A phenylalanine sits near the start of the target, a plasmid stabilization protein from the bacterial candidate phyla, where a beta strand runs beside a pair of helices. The 93-residue minibinder studied here met that ring from both directions, pairing its third strand with the target's strand and laying its first helix against the helices.

Target sequence: MKVVFHKNFKKQYKKLRKKQQDKFNEQLTVFLENPFSLLLGSHPLQGRYDGCRSINVGGDLRAIYEMAEKDVAYFIAIDTHSKLYSS

Starting binder: QELTPEQREKLRAVLRLAVQKQMELFMAIDGDNFGSPSMKEKMAEVAAISREALGDDGSVSVTYDDPDDPDEPPTLTQSFTAFGQRFELVIEN

Backbone model:
């Protein structure tokens, strides 16, 4: 499993509170072991993020990624659900 | 290959540690210190810690890559193999 953190994800991750960062790190550990684990709540996205998937990070926080190839995931965004779908 | 419960628990512990150390590097990096001597020293520390946790069950490398191409950003990669499975965590500048 290869995971790549896009510069936009990096910017958004650095703005999170420590507890939110810790929760993402926990979810990432689960993701590396099994990206389809039910603990992630992974589901495909449509519209603005067509071709991407979302995982739950706790509360309203979501991480957005795209599977580029077999076993390659690009994490492109992390923010609250409301902010991800506002423009 | 199916992992035993013991191997799976060790794999999860190693993944948790690797993620923790990678995201610590992630927080310490900005455009001005990417590839600096102090950052390379931290990379070596992360690799050593991860290797100690793995023991004989795999391998670890941490790689800085700057392709000298304006269209290709520099990257920092932690790569490891544990119990025959390969994992890569990549940070782009």

Each step edited the working design, meaning the best variant so far, and edits were carried forward only if they improved on it. All structures and outcomes here were computed, and none was tested in a lab.

The first step was F87T, in the binder's third strand, where the phenylalanine had rested against the target's L32. The verdict was unchanged predicted binding, so the edit was not kept. Threonine still reached L32, suggesting that this contact did not need an aromatic ring. A salt bridge from the binder's R8 to the target's E33 disappeared at no evident cost.

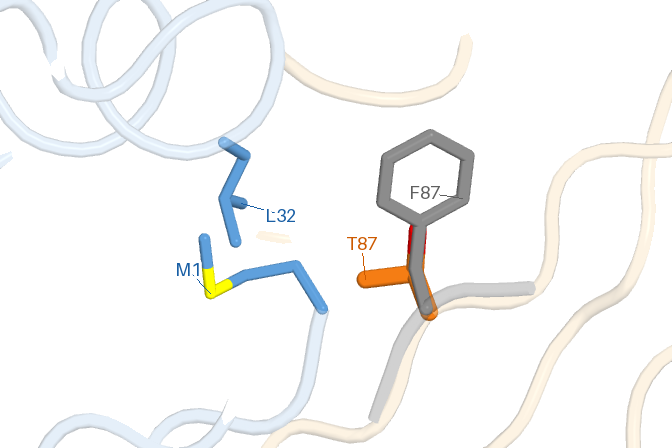
F87T beside target residues M1 and L32, with the old side chain in gray, the new one in orange and the target's residues in blue. Throughout, dashed lines are the polar contacts of just the one model drawn; the text goes by what most predictions agree on, which may be fewer bonds.

Next came F26W, in the binder's first helix, where the phenylalanine had packed against the target's F5, F9, K10 and Y13. Predicted affinity stayed flat, and the working design stood. Tryptophan lost Y13 but held the others, while the binder's I29 gained a backbone hydrogen bond to the target's K10. The larger ring seemed to trade contacts without net benefit.

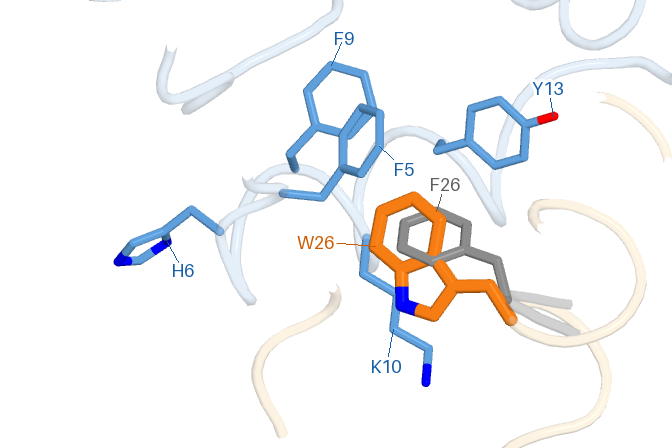
F26W among target residues F5, F9, K10 and Y13.

R12E/L15A changed an earlier stretch of that helix. The arginine had formed a salt bridge with the target's E33, and the leucine had covered the target's L32 and E33. This variant was predicted to be the weaker binder and was dropped. The new glutamate put a negative charge near E33, and the alanine only grazed the target's T29. Repulsion and lost packing were both plausible causes, though the paired edit could not separate them.

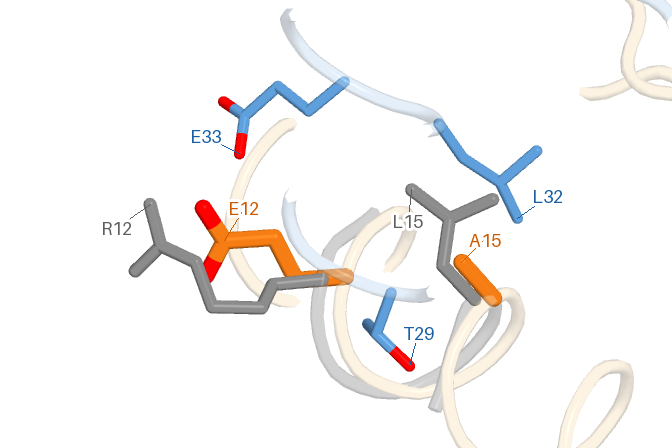
R12E/L15A facing target residues T29, L32 and E33.

M27Q replaced a methionine near the end of the first helix that had touched the target's Y13, K14 and Q21. Its computed affinity came out even with the working design, so methionine stayed. Glutamine kept the K14 contact and hydrogen-bonded to Q21, which may have offset the loss of packing against Y13.

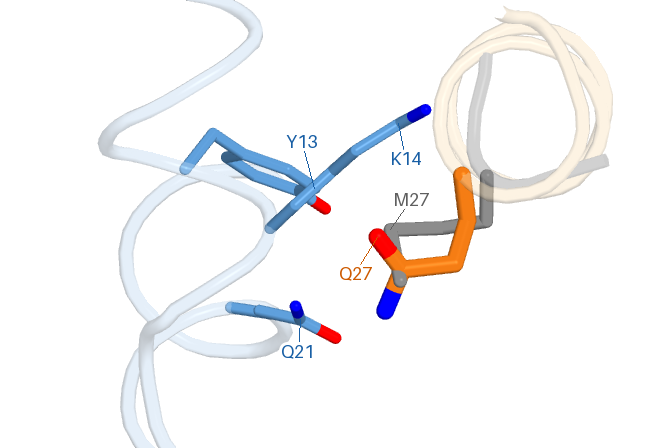
M27Q with target residues Y13, K14 and Q21.

I91M/E92W altered the end of the binder's third strand, where the isoleucine had brushed the target's F5 and the glutamate had lain against its V4. The pair was predicted to make binding neither tighter nor looser and was set aside. Methionine remained peripheral. Tryptophan spread over the target's V4, H6 and Y74, and its backbone bonded to that of F5, while the binder's R8 lost its salt bridge. Covering more of this edge apparently brought no net gain.

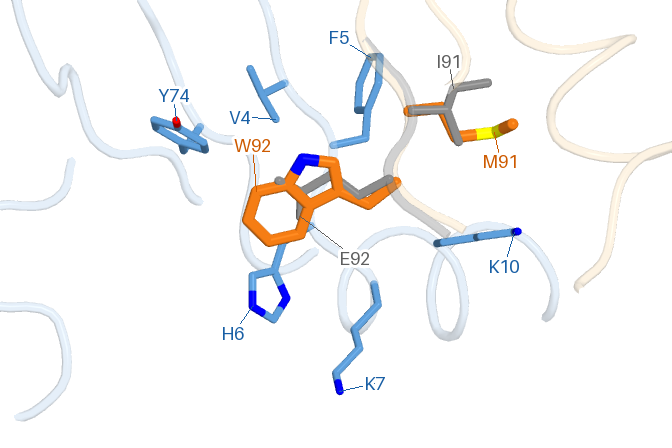
I91M/E92W near target residues V4, F5, H6, K10 and Y74.

F87V returned to the binder phenylalanine that leaned on the target's L32. In the prediction it was a neutral change, and it was not adopted. Like threonine, valine held the L32 contact while the binder's R8 lost its salt bridge. Both are beta-branched residues that suit strands, which may be why either could stand in for the ring.

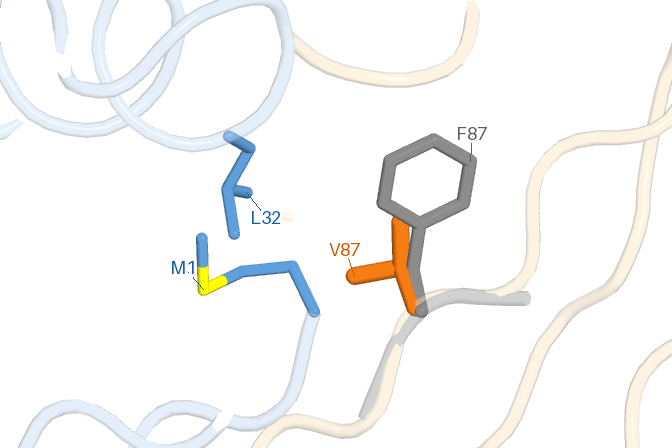
F87V beside target residues M1 and L32.

I29D lay in the loop after the first helix, where the isoleucine had used its backbone to hydrogen-bond with the target's K14. Predicted binding was unchanged, and isoleucine remained. Aspartate preserved that bond and added a salt bridge to the target's K10. Exposed charge pairs often gain little over their interactions with water, a possible reason for the level result.

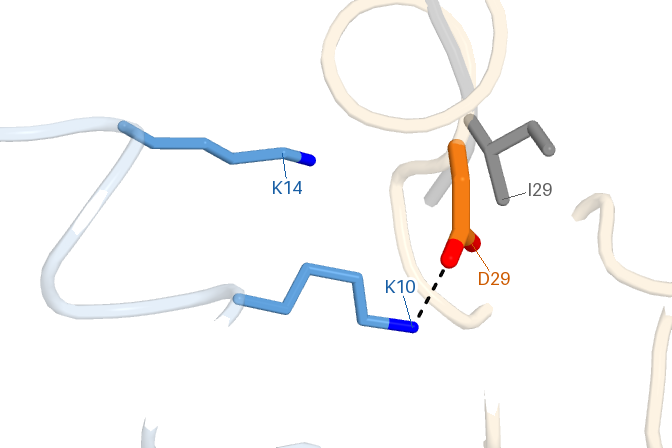
I29D with target residues K10 and K14.

R12Q removed the charge from a binder arginine that had paired with the target's E33. Modelled affinity held flat, leaving the working design as it was. Glutamine made a hydrogen bond to E33 instead. A neutral polar partner therefore seemed sufficient, and the setback with R12E/L15A probably involved more than a missing salt bridge.

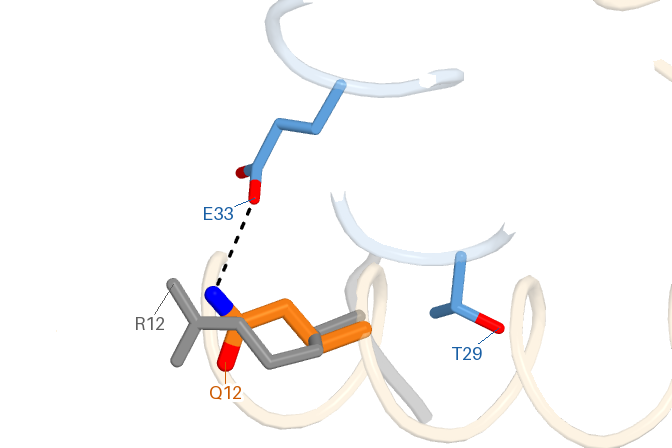
R12Q facing target residues T29 and E33.

I91V/N93E changed the binder's tail, where the isoleucine had lightly touched the target's F5 and the asparagine its K10. The variant was predicted to be neither stronger nor weaker and was not carried forward. Both new side chains made only glancing contact. The glutamate lay near the target's K7 and K10 without forming a salt bridge, so it probably contributed little.

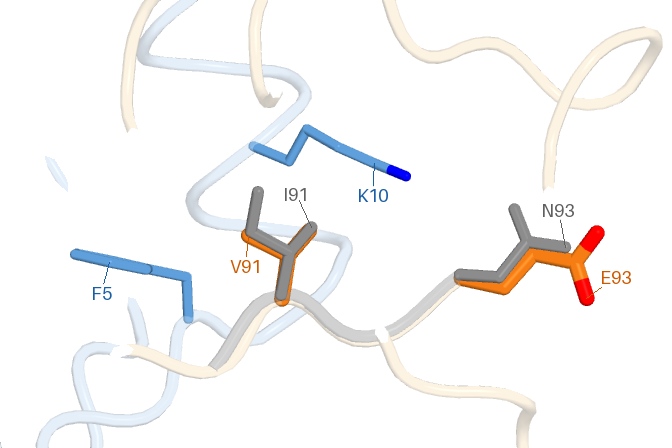
I91V/N93E near target residues F5 and K10.

V19H/R86Y combined a helix edit with a strand edit. The valine had nestled against the target's N25 and L28, and the arginine had paired its backbone with the target's M1. Predicted affinity came out behind the working design, and both edits were discarded. Tyrosine preserved the backbone pairing, while histidine hydrogen-bonded to the target's T29 and the backbone of N25. The binder's E88 gained a salt bridge to the target's K2, and its R8 lost the one to E33. A bulky polar ring may have fitted the valine's site poorly, but neither edit was tested alone.

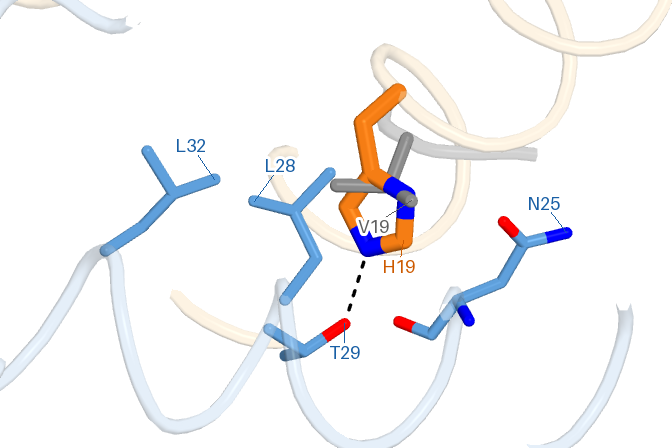
V19H among target residues N25, L28, T29 and L32.

M23R replaced a first-helix methionine that had packed against the target's F5, Y13 and N25. It was predicted to make a far tighter binder, and the variant became the working design. Arginine lay against Y13 and hydrogen-bonded to the target's Q21. Other binder residues gained contacts too: Q22 with the target's F5, I29 with its K10 and F87 with its M1. Arginine likely suited this partly polar patch because its long stem could pack on a ring while its tip reached a hydrogen-bond partner.

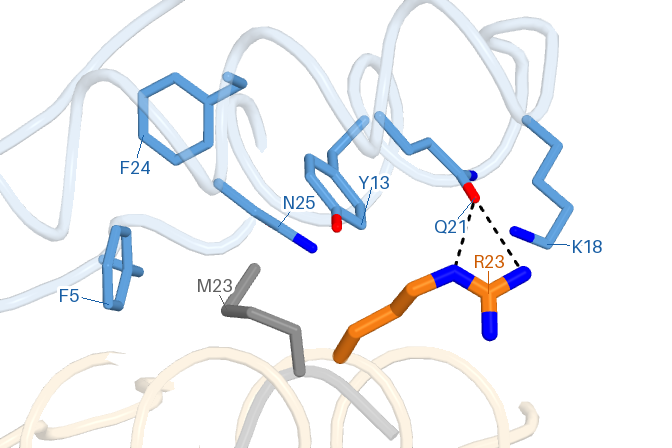
M23R with target residues F5, Y13, K18, Q21 and N25.

L89E changed a third-strand leucine that, in the new working design, sat among the target's V3, F5 and L32. The predicted result was a large setback, so leucine stayed. Of those partners, glutamate kept only V3. The likely problem was placing a charge in a hydrophobic patch, where it would shed water with nothing to compensate.

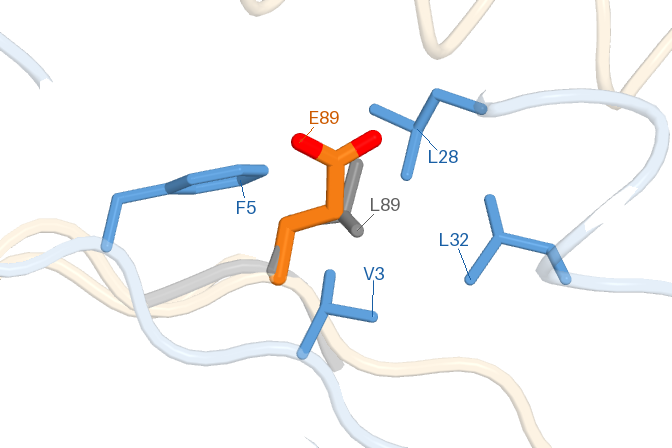
L89E among target residues V3, F5, L28 and L32.

V19Y revisited the binder valine tucked against the target's N25 and L28. The verdict was sharply reduced predicted binding, and the edit was rejected. Tyrosine also reached the target's T29 and L32, but the binder's L15, Q22 and L89 lost their respective contacts with the target's E33, F5 and V3. The binder's R23 also ended up near the like-charged target residue K18. Together with the histidine variant, this suggested that a large ring here disturbed how the whole helix sat.

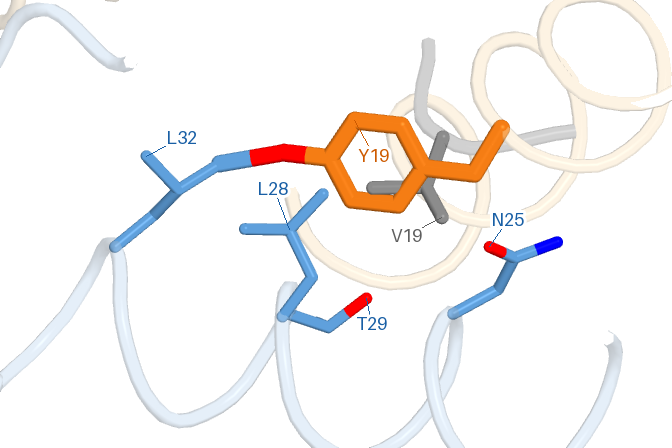
V19Y among target residues N25, L28, T29 and L32.

Q22S/M27Q edited the helix on either side of the binder's R23. The glutamine had packed against the target's F5 and the methionine against its K14. Computed affinity came out far behind, and the pair was dropped. Serine made no lasting contact. The new glutamine bonded to the target's Q21, while R23 lost its own bond to that residue and sat near the target's K18. M27Q had been harmless earlier, which cast suspicion on serine, but that was before R23 arrived, so competition for Q21 was also possible.

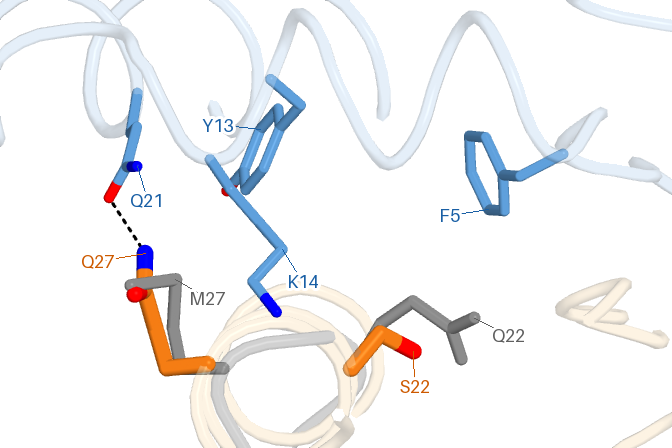
Q22S/M27Q with target residues F5, Y13, K14 and Q21.

F26M/S50M replaced the phenylalanine lying against the target's F5, F9, K10 and Y13, along with a second-helix serine that had no stable contact with the target. The pair was predicted to tighten binding and joined M23R in the working design. The binder's M26 kept all of those partners except F9, and M50 stayed off the interface. At the binder's tail, N93 and the backbone of E92 gained hydrogen bonds to the target's K10. A flexible methionine may have let that lysine settle toward the tail, although an indirect effect of S50M could not be excluded.

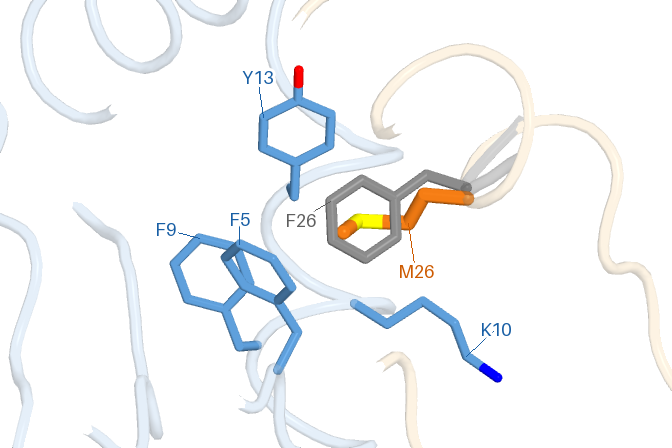
F26M among target residues F5, F9, K10 and Y13.

Q22I/I91M changed the helix glutamine resting on the target's F5 and the strand isoleucine that skimmed its F5 and K10. The prediction amounted to a neutral change, and neither edit was kept. The binder's new I22 still packed against F5, and M91 settled on K10, while the binder's M26 lost its contact with that lysine. Set beside the serine variant, this hinted that reaching F5 mattered more at position 22 than polarity did.

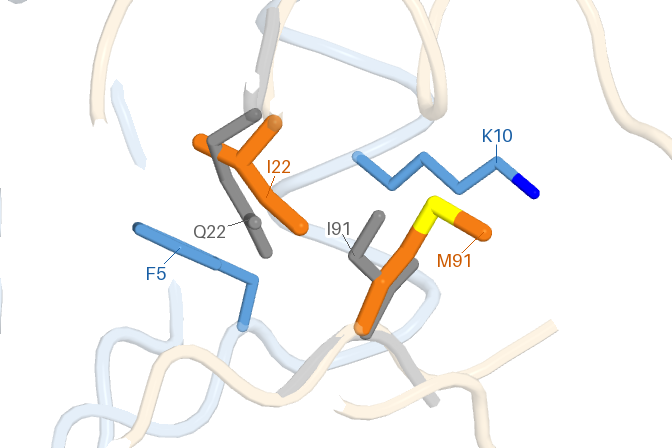
Q22I/I91M near target residues F5 and K10.

L15T shortened the first-helix leucine that covered the target's L32 and E33. Binding was predicted to be unchanged, so leucine remained. Threonine held on to L32 and touched the target's T29 in place of E33. It apparently had enough bulk to maintain packing that alanine had given up.

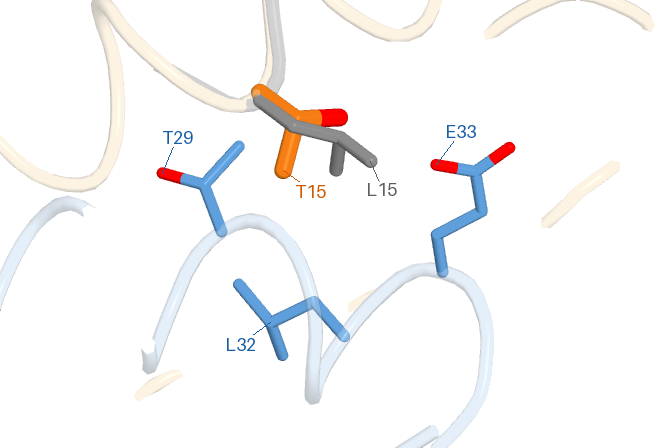
L15T facing target residues T29, L32 and E33.

M26Y/I29W put aromatic rings in place of the methionine touching the target's F5, K10 and Y13 and the loop isoleucine whose backbone bonded to its K14. Predicted affinity went down, and the working design was retained. Tyrosine kept the methionine's partners, but tryptophan lost the backbone bond and hardly met the target. The binder's Q22 also left F5, and its tail lost the hydrogen bonds to K10. Added bulk may have unsettled this region, with either edit potentially responsible.

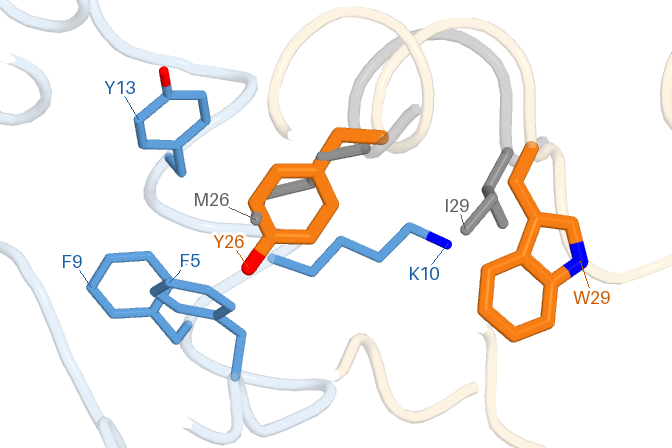
M26Y/I29W near target residues F5, F9, K10 and Y13.

The best design in the series carried M23R/F26M/S50M and was predicted to bind far better than the start, with a confidently modelled interface.

Final binder: QELTPEQREKLRAVLRLAVQKQRELMMAIDGDNFGSPSMKEKMAEVAAIMREALGDDGSVSVTYDDPDDPDEPPTLTQSFTAFGQRFELVIEN

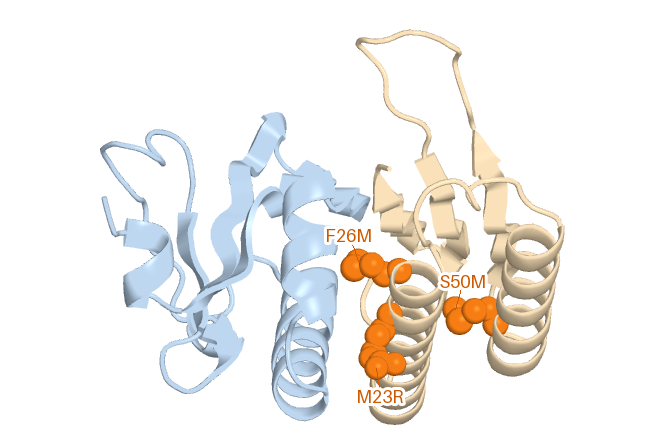
The whole final complex, with the target in pale blue, the binder in pale orange and side chains that differ from the start as orange spheres.

For this target, the predictions favored a paired strand beside a closely seated helix. Binder positions 86, 88, 90 and 92 supplied backbone hydrogen bonds to the target's M1, V3 and F5, while a hydrophobic leucine at 89 covered the target's V3 and L32. On the binder's helix, the preferred set was a compact valine at 19, a side chain at 22 long enough to reach the target's F5, and above all an arginine at 23 to engage the target's Y13 and Q21. Methionine at 26 was favored too, though only tested alongside S50M. Binder positions 12, 15 and 87 were more forgiving, accepting a neutral hydrogen-bond donor at 12 and smaller branched residues at the other two.

The predictions argued against a negative charge at binder position 89 and large rings at 19. Less firmly, because the evidence came from paired edits, they disfavored an acid facing the target's E33, very short side chains at binder positions 15 or 22, and aromatics at 26 and 29 together. Extra contacts at the rim did not reliably help, and larger side chains fared poorly when their neighbors lost contacts in exchange.